# Minibinder variants against a Methylocystaceae nitrogenase-associated protein

The target was a nitrogenase-associated protein from Methylocystaceae, or possibly one domain of it.

Target sequence: MAHVIFYEKPGCAGNARQKALLVASGHEVEVRDLLTESWSPSSLRPYFGSKPLPEWFNAASPRIKSGEIDLEKVTPQEALVMMMLDPVLIRRPLMRIGDHCEAGFDSAAVDAWIGLKRTDETVSDVCVRSIANDAF

Starting 68-residue minibinder: SEERRRKFFRLIEAVFYVAGNAGDPDVEARILQMLKNYIRKSGMSRAVVDEAFDRVAEFEAEQRRLAQ

Predicted complex (target, then binder):
Amino acid sequence: MAHVIFYEKPGCAGNARQKALLVASGHEVEVRDLLTESWSPSSLRPYFGSKPLPEWFNAASPRIKSGEIDLEKVTPQEALVMMMLDPVLIRRPLMRIGDHCEAGFDSAAVDAWIGLKRTDETVSDVCVRSIANDAF
Amino acid sequence: SEERRRKFFRLIEAVFYVAGNAGDPDVEARILQMLKNYIRKSGMSRAVVDEAFDRVAEFEAEQRRLAQ
Repeated sequence: MAHVIFYEKPGCAGNARQKALLVASGHEVEVRDLLTESWSPSSLRPYFGSKPLPEWFNAASPRIKSGEIDLEKVTPQEALVMMMLDPVLIRRPLMRIGDHCEAGFDSAAVDAWIGLKRTDETVSDVCVRSIANDAF
Repeated sequence: SEERRRKFFRLIEAVFYVAGNAGDPDVEARILQMLKNYIRKSGMSRAVVDEAFDRVAEFEAEQRRLAQ
């Protein structure tokens, strides 16, 4: 059982599913609002660790999808400023357990880290995609 | 509101701190341009913006004094 500080975008269905999985797996989840947190470079940077810079961003955001922000040319300092000014750009969720920080929710990595309960929804998604791929 | 002004001031100070520690003049300039664009879109009055820059100047002066 771990105590997870979970920074979400309120109303995000993906974040709600991830929280539910953590709770079902026996962990305590302390929810915080990613969009209203007073981030600083020092408070935000640990969540990205050694990830390449494109992985720091929410790829679904309009400014990334449109090409307005060119991730090949952005420096780490610029990325952190962009995220402080426009938190929707931050890859979600941000999670912290003690001193360990992570950005994003990779079920295999989280299971290895603290343990996750297997769910029928995850199995269903794999089965549907496998059936579709086999048809082609 | 007073809380919205405080958050604005803290954000301005944080961005100037990041820009000042960028180490590369081109990166610093791009960061400051981001801040200018943010201020323009913020809807804050000139008086509020001027106050924010005065506070940054005071903060930087104090940091220099403490470093001596």

The target site centred on a helical surface where hydrophobic Val81, Met82, Met84 and Leu85 adjoined polar Gln77 and acidic Glu78. The stretch from Thr36 to Pro41, mostly loop, bordered it. All structures, and every effect on binding, were computed rather than measured.

## Design 1: Met34→Ile

Met34, in binder helix 2, touched target Glu78, Val81 and Met82. The predicted outcome of substituting isoleucine was essentially no change in binding, so the starting sequence remained the working design. Ile34 lost Val81, but new contacts from binder Val15 to target Leu85 and binder Lys41 to target Glu68 may have compensated.

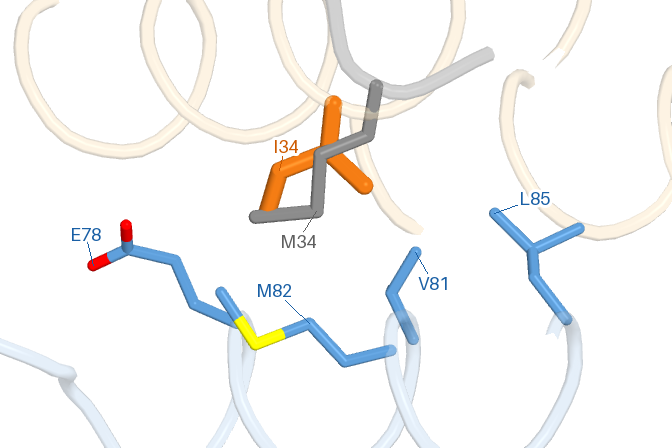
Met34→Ile, with the old side chain gray, the new one orange, and target Glu78, Val81, Met82 and Leu85 blue. In every panel, a dashed line is a polar contact in that particular model; only those that persist from model to model count as bonds in the text.

## Design 2: Ala22→Lys

Ala22, in a binder loop, only grazed target Gln77. Lysine appeared beneficial to predicted binding and was carried forward. Lys22 made no stable contact, so its effect was probably indirect. The pose shifted, bringing binder Arg6 to target Thr36 and binder Arg10 to target Leu35 and Pro87, while binder Val15 and Val18 left target Val81.

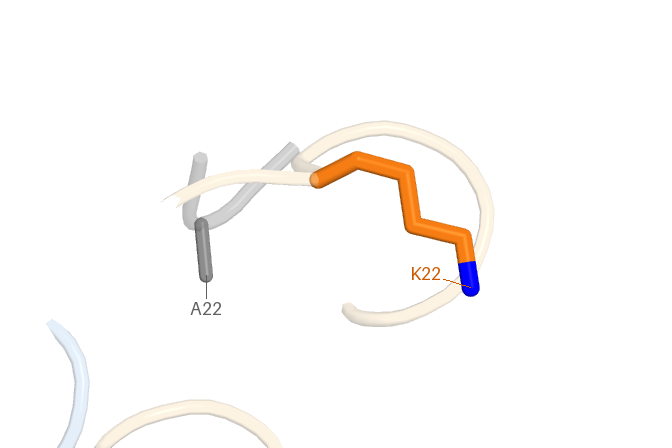
Ala22→Lys, with the old binder superposed on the new pose and no target residue close enough to draw.

## Design 3: Arg10→Gln

Arg10, in binder helix 1, hydrogen-bonded to the backbone of target Leu35 and Met84 and lay against Pro87. Here glutamine sharply lowered predicted binding, and no reliable pose emerged. The shorter side chain probably could not bridge both backbone sites.

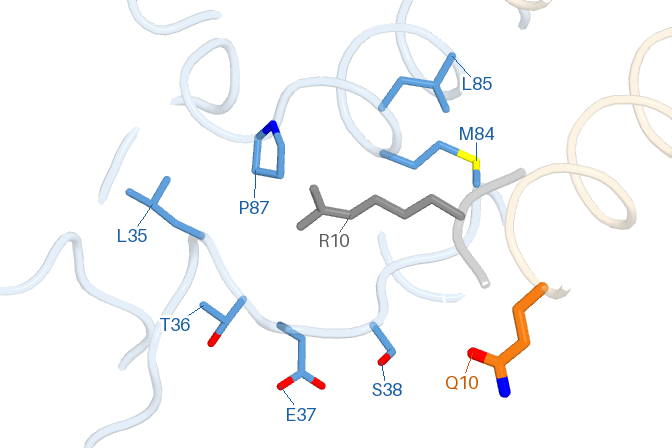
Arg10→Gln superposed on the earlier pose, near target Leu35, Met84 and Pro87.

## Design 4: Tyr38→Leu

Tyr38, in binder helix 2, rested on target Leu85. Leucine was predicted to weaken binding greatly. The complex could not be modelled with confidence, suggesting that hydrophobicity alone could not replace the broad aromatic ring.

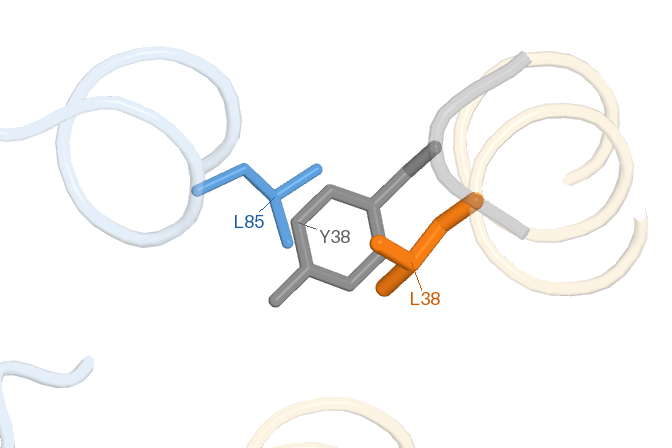
Tyr38→Leu beside target Leu85.

## Design 5: Arg10→Leu

Leucine replaced binder Arg10, which contacted target Leu35, Met84 and Pro87. The computed outcome was a loss of binding. Leu10 touched target Met84, but its side chain could form no hydrogen bonds, a likely cause. Binder Arg6 also left target Thr36.

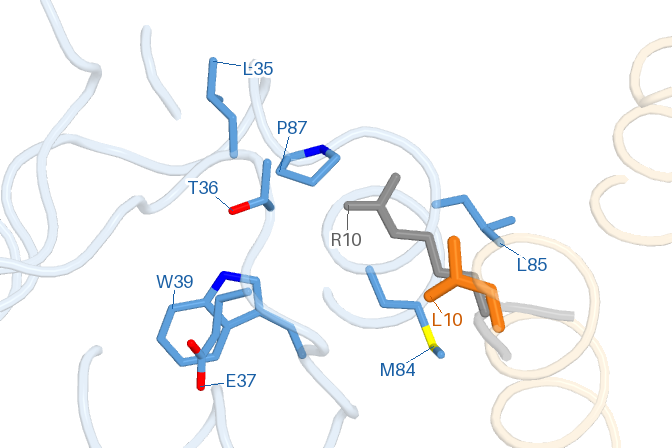
Arg10→Leu near target Leu35, Thr36, Met84 and Pro87.

## Design 6: Arg30→Asn

Arg30, in binder helix 2, lay against target Glu78 and formed a salt bridge with it. Asparagine appeared highly detrimental to modelled binding and gave no dependable pose. This short, neutral residue presumably gave up the charge pairing without supplying an alternative.

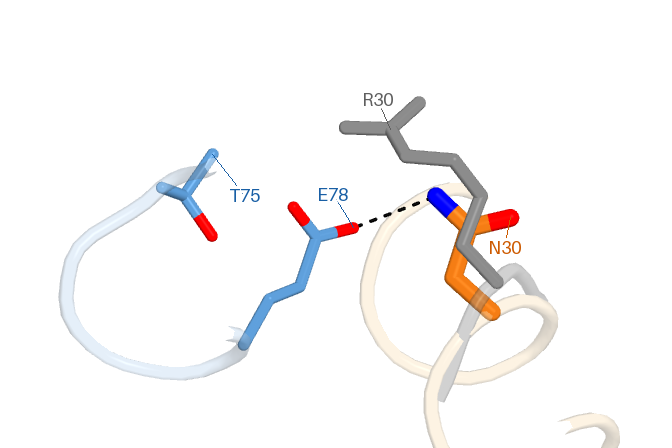
Arg30→Asn near target Thr75 and Glu78.

## Design 7: Arg10→Glu

This mutation reversed the charge of binder Arg10, the hydrogen-bond partner of target Leu35 and Met84. Here glutamate lowered predicted binding severely and left the binder's placement uncertain. A carboxylate cannot donate hydrogen bonds to backbone carbonyls, which may explain the loss.

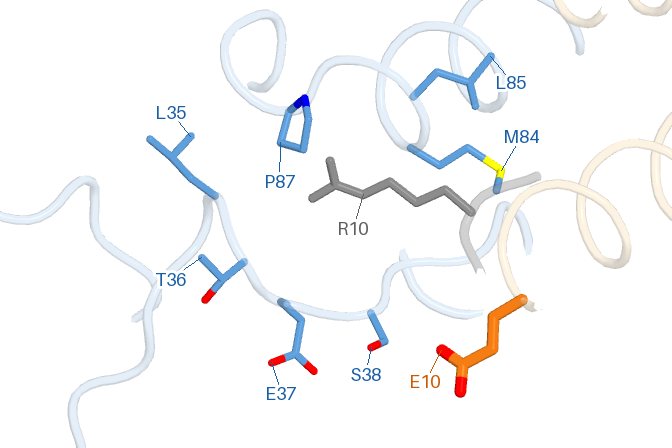
Arg10→Glu superposed on the earlier pose, near target Leu35, Glu37, Met84 and Pro87.

## Design 8: Ala14→Asn

Ala14, in binder helix 1, touched target Met84. Asparagine was predicted to strengthen binding and joined Lys22 in the working design. Asn14 reached target Ser40 and Pro41 as well as Met84, and its small amide plausibly suited this partly polar edge.

The pose shifted again. Binder Lys7 hydrogen-bonded to the backbone of target Thr36, and binder Leu11 met target Met84 and Leu85. Binder Arg6 released target Thr36, and binder Arg10 released target Leu35 and Pro87.

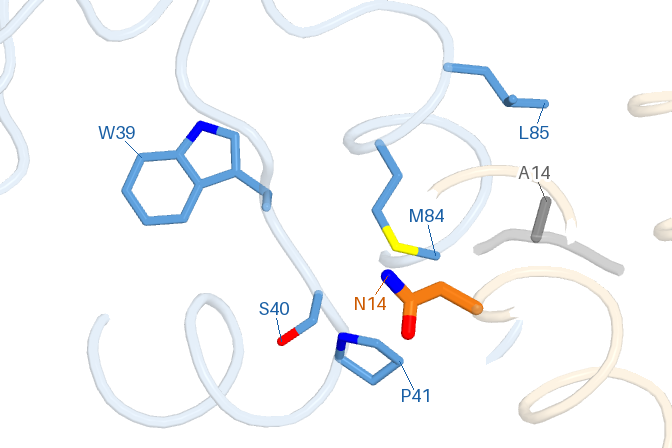
Ala14→Asn near target Ser40, Pro41 and Met84.

## Design 9: Arg10→Gln

Binder Arg10 now hydrogen-bonded to target Ser38. The predicted outcome of glutamine in this background was little change, and arginine was retained. Gln10 had no persistent contact, while binder Lys22 reached target Gln77. Arginine probably mattered less once it no longer bridged the target backbone.

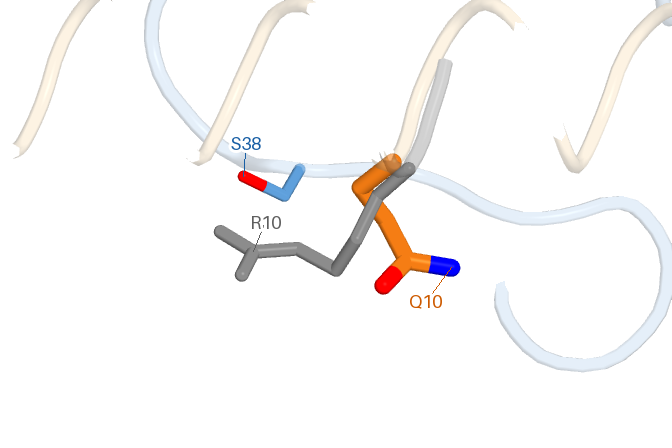
Arg10→Gln beside target Ser38.

## Design 10: Val15→Trp

In the working design, Val15 of binder helix 1 sat against target Val81. Tryptophan appeared strongly detrimental to computed binding. No trustworthy pose was found, perhaps because the bulky indole could not fit between the helices.

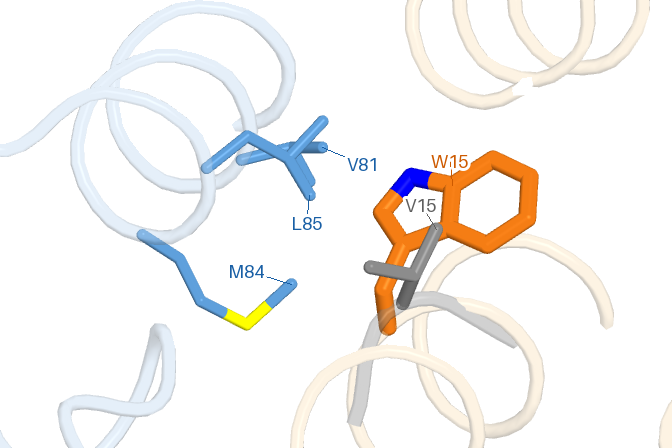
Val15→Trp near target Val81, Met84 and Leu85.

## Design 11: Tyr38→Ile

Binder Tyr38 still covered target Leu85. Here isoleucine markedly lowered predicted binding, leaving the pose unresolved. Like leucine, it may have lacked the reach and flat surface of tyrosine.

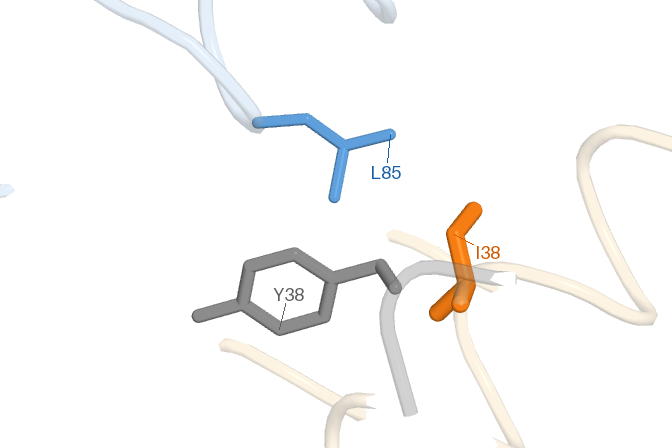
Tyr38→Ile beside target Leu85.

## Design 12: Asn14→Tyr

Binder Asn14 lay among target Ser40, Pro41 and Met84. Tyrosine was predicted to weaken binding greatly and yielded no reliable complex. Its ring was probably too large for a space that accommodated alanine and asparagine.

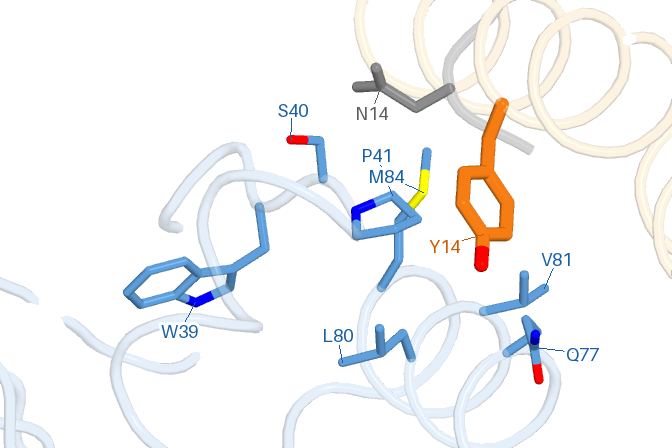
Asn14→Tyr near target Trp39, Ser40, Pro41 and Met84.

## Design 13: Arg30→His

Histidine replaced binder Arg30, the salt-bridge partner of target Glu78. The modelled outcome was roughly unchanged binding, and the mutation was not adopted. In a shifted pose, His30 touched target Glu68 and hydrogen-bonded to its backbone. Binder helix 1 exchanged several contacts, with its Val18 leaving target Pro41 and gaining Glu78. These new interactions may have offset the lost salt bridge.

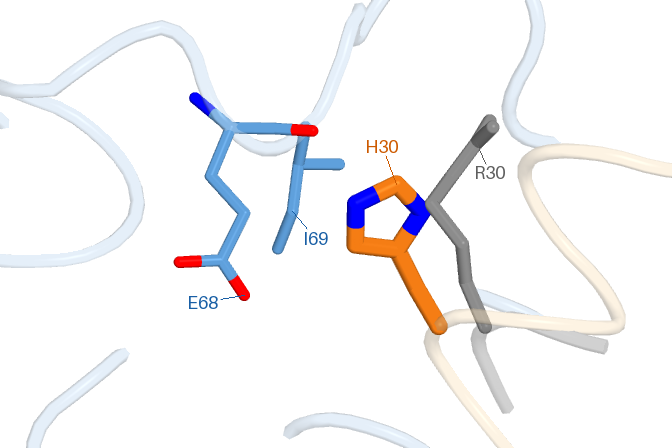
Arg30→His near target Glu68 and Ile69, with the old binder superposed on the new pose.

## Design 14: Asp54→Arg

Asp54, in binder helix 3, had no lasting contact with the target. Arginine appeared highly beneficial to predicted binding and entered the working design. Arg54 had no lasting contact either. Binder Tyr17 and Met34 gained target Pro41 and Val81, respectively, while binder Lys7 lost its hydrogen bond to target Thr36. The contacts did not readily explain so large a gain, although long-range electrostatics might have contributed.

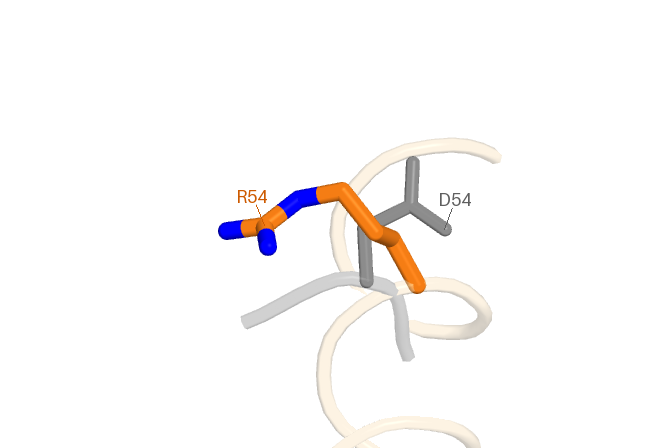
Asp54→Arg, with the old binder superposed on the new pose and no target residue within drawing range.

## Design 15: Asn14→Gln

This mutation added a methylene to binder Asn14, which touched target Ser40, Pro41 and Met84. Here glutamine lowered computed binding steeply. Gln14 kept Ser40 and Met84, but both it and binder Tyr17 lost target Pro41, and binder Ile31 lost target Gln77. The fit seemed to depend on side-chain length.

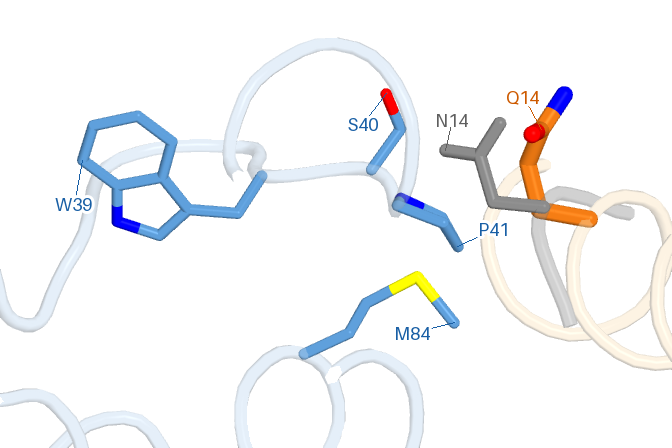
Asn14→Gln near target Trp39, Ser40, Pro41 and Met84.

## Design 16: Val18→Thr

Val18, in binder helix 1, contacted target Pro41, Gln77 and Val81. Threonine was predicted to weaken binding greatly. Thr18 kept those neighbours and added a backbone hydrogen bond to Gln77, but binder Leu11 lost target Met84, and binder Asn14 lost target Ser40 and Pro41. A hydroxyl in this largely nonpolar setting may have disturbed the surrounding packing.

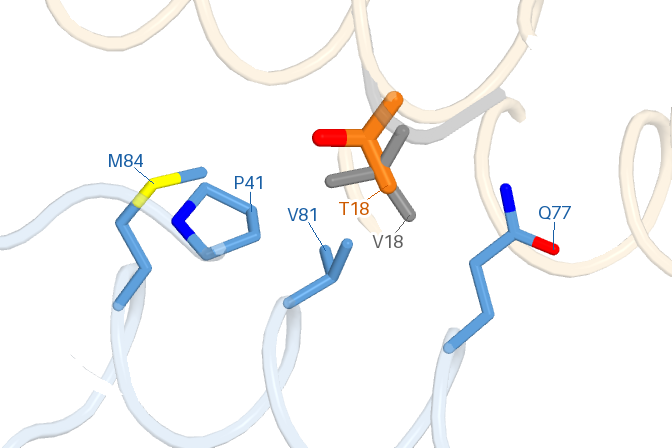
Val18→Thr near target Pro41, Gln77, Val81 and Met84.

## Design 17: Ile31→Tyr

Ile31, in binder helix 2, nestled against target Gln77, Glu78 and Val81. The predicted outcome of tyrosine was a large loss of binding. The binder could not be placed reliably, possibly because the ring crowded the target helix.

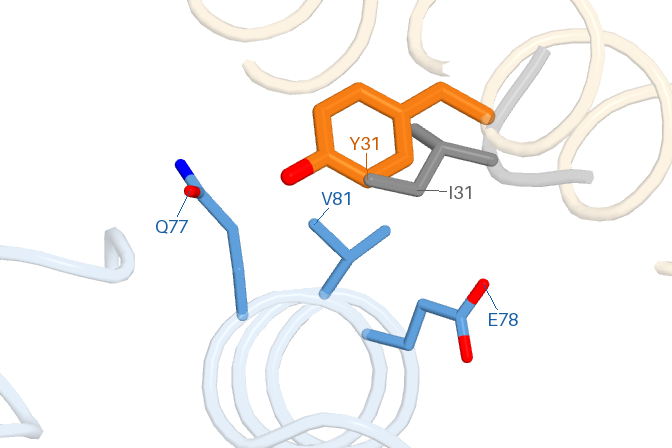
Ile31→Tyr near target Gln77, Glu78 and Val81.

## Final design and target preferences

The best design combined Ala22→Lys, Ala14→Asn and Asp54→Arg. It was predicted to bind far better than the start, and its interface was modelled with confidence.

Final sequence: SEERRRKFFRLIENVFYVAGNKGDPDVEARILQMLKNYIRKSGMSRAVVDEAFRRVAEFEAEQRRLAQ

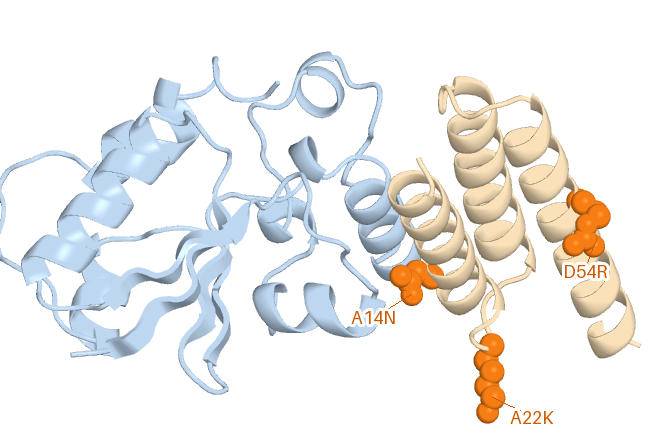
The final complex, with the target pale blue, the binder pale orange and the side chains that differ from the start as orange spheres.

The predictions favored a binder whose first two helices covered the target's hydrophobic surface around Val81, Met84 and Leu85, using binder Leu11, Val15, Val18, Ile31, Met34 and Tyr38. Compact nonpolar side chains were preferred at binder positions 15, 18 and 31, and tyrosine at 38, whereas 34 accepted methionine or isoleucine. Asparagine fitted best at binder position 14, sharing target Pro41 with binder Tyr17.

Binder position 30 suited arginine paired with target Glu78, or histidine in another pose. Binder Arg10 mattered while it bridged the target backbone, but later tolerated glutamine. Lysine at binder position 22 and arginine at 54 were favored despite lacking stable contacts. The predictions argued against bulky aromatics at binder positions 14, 15 and 31, glutamine at 14, threonine at 18, asparagine at 30, and leucine or isoleucine at 38.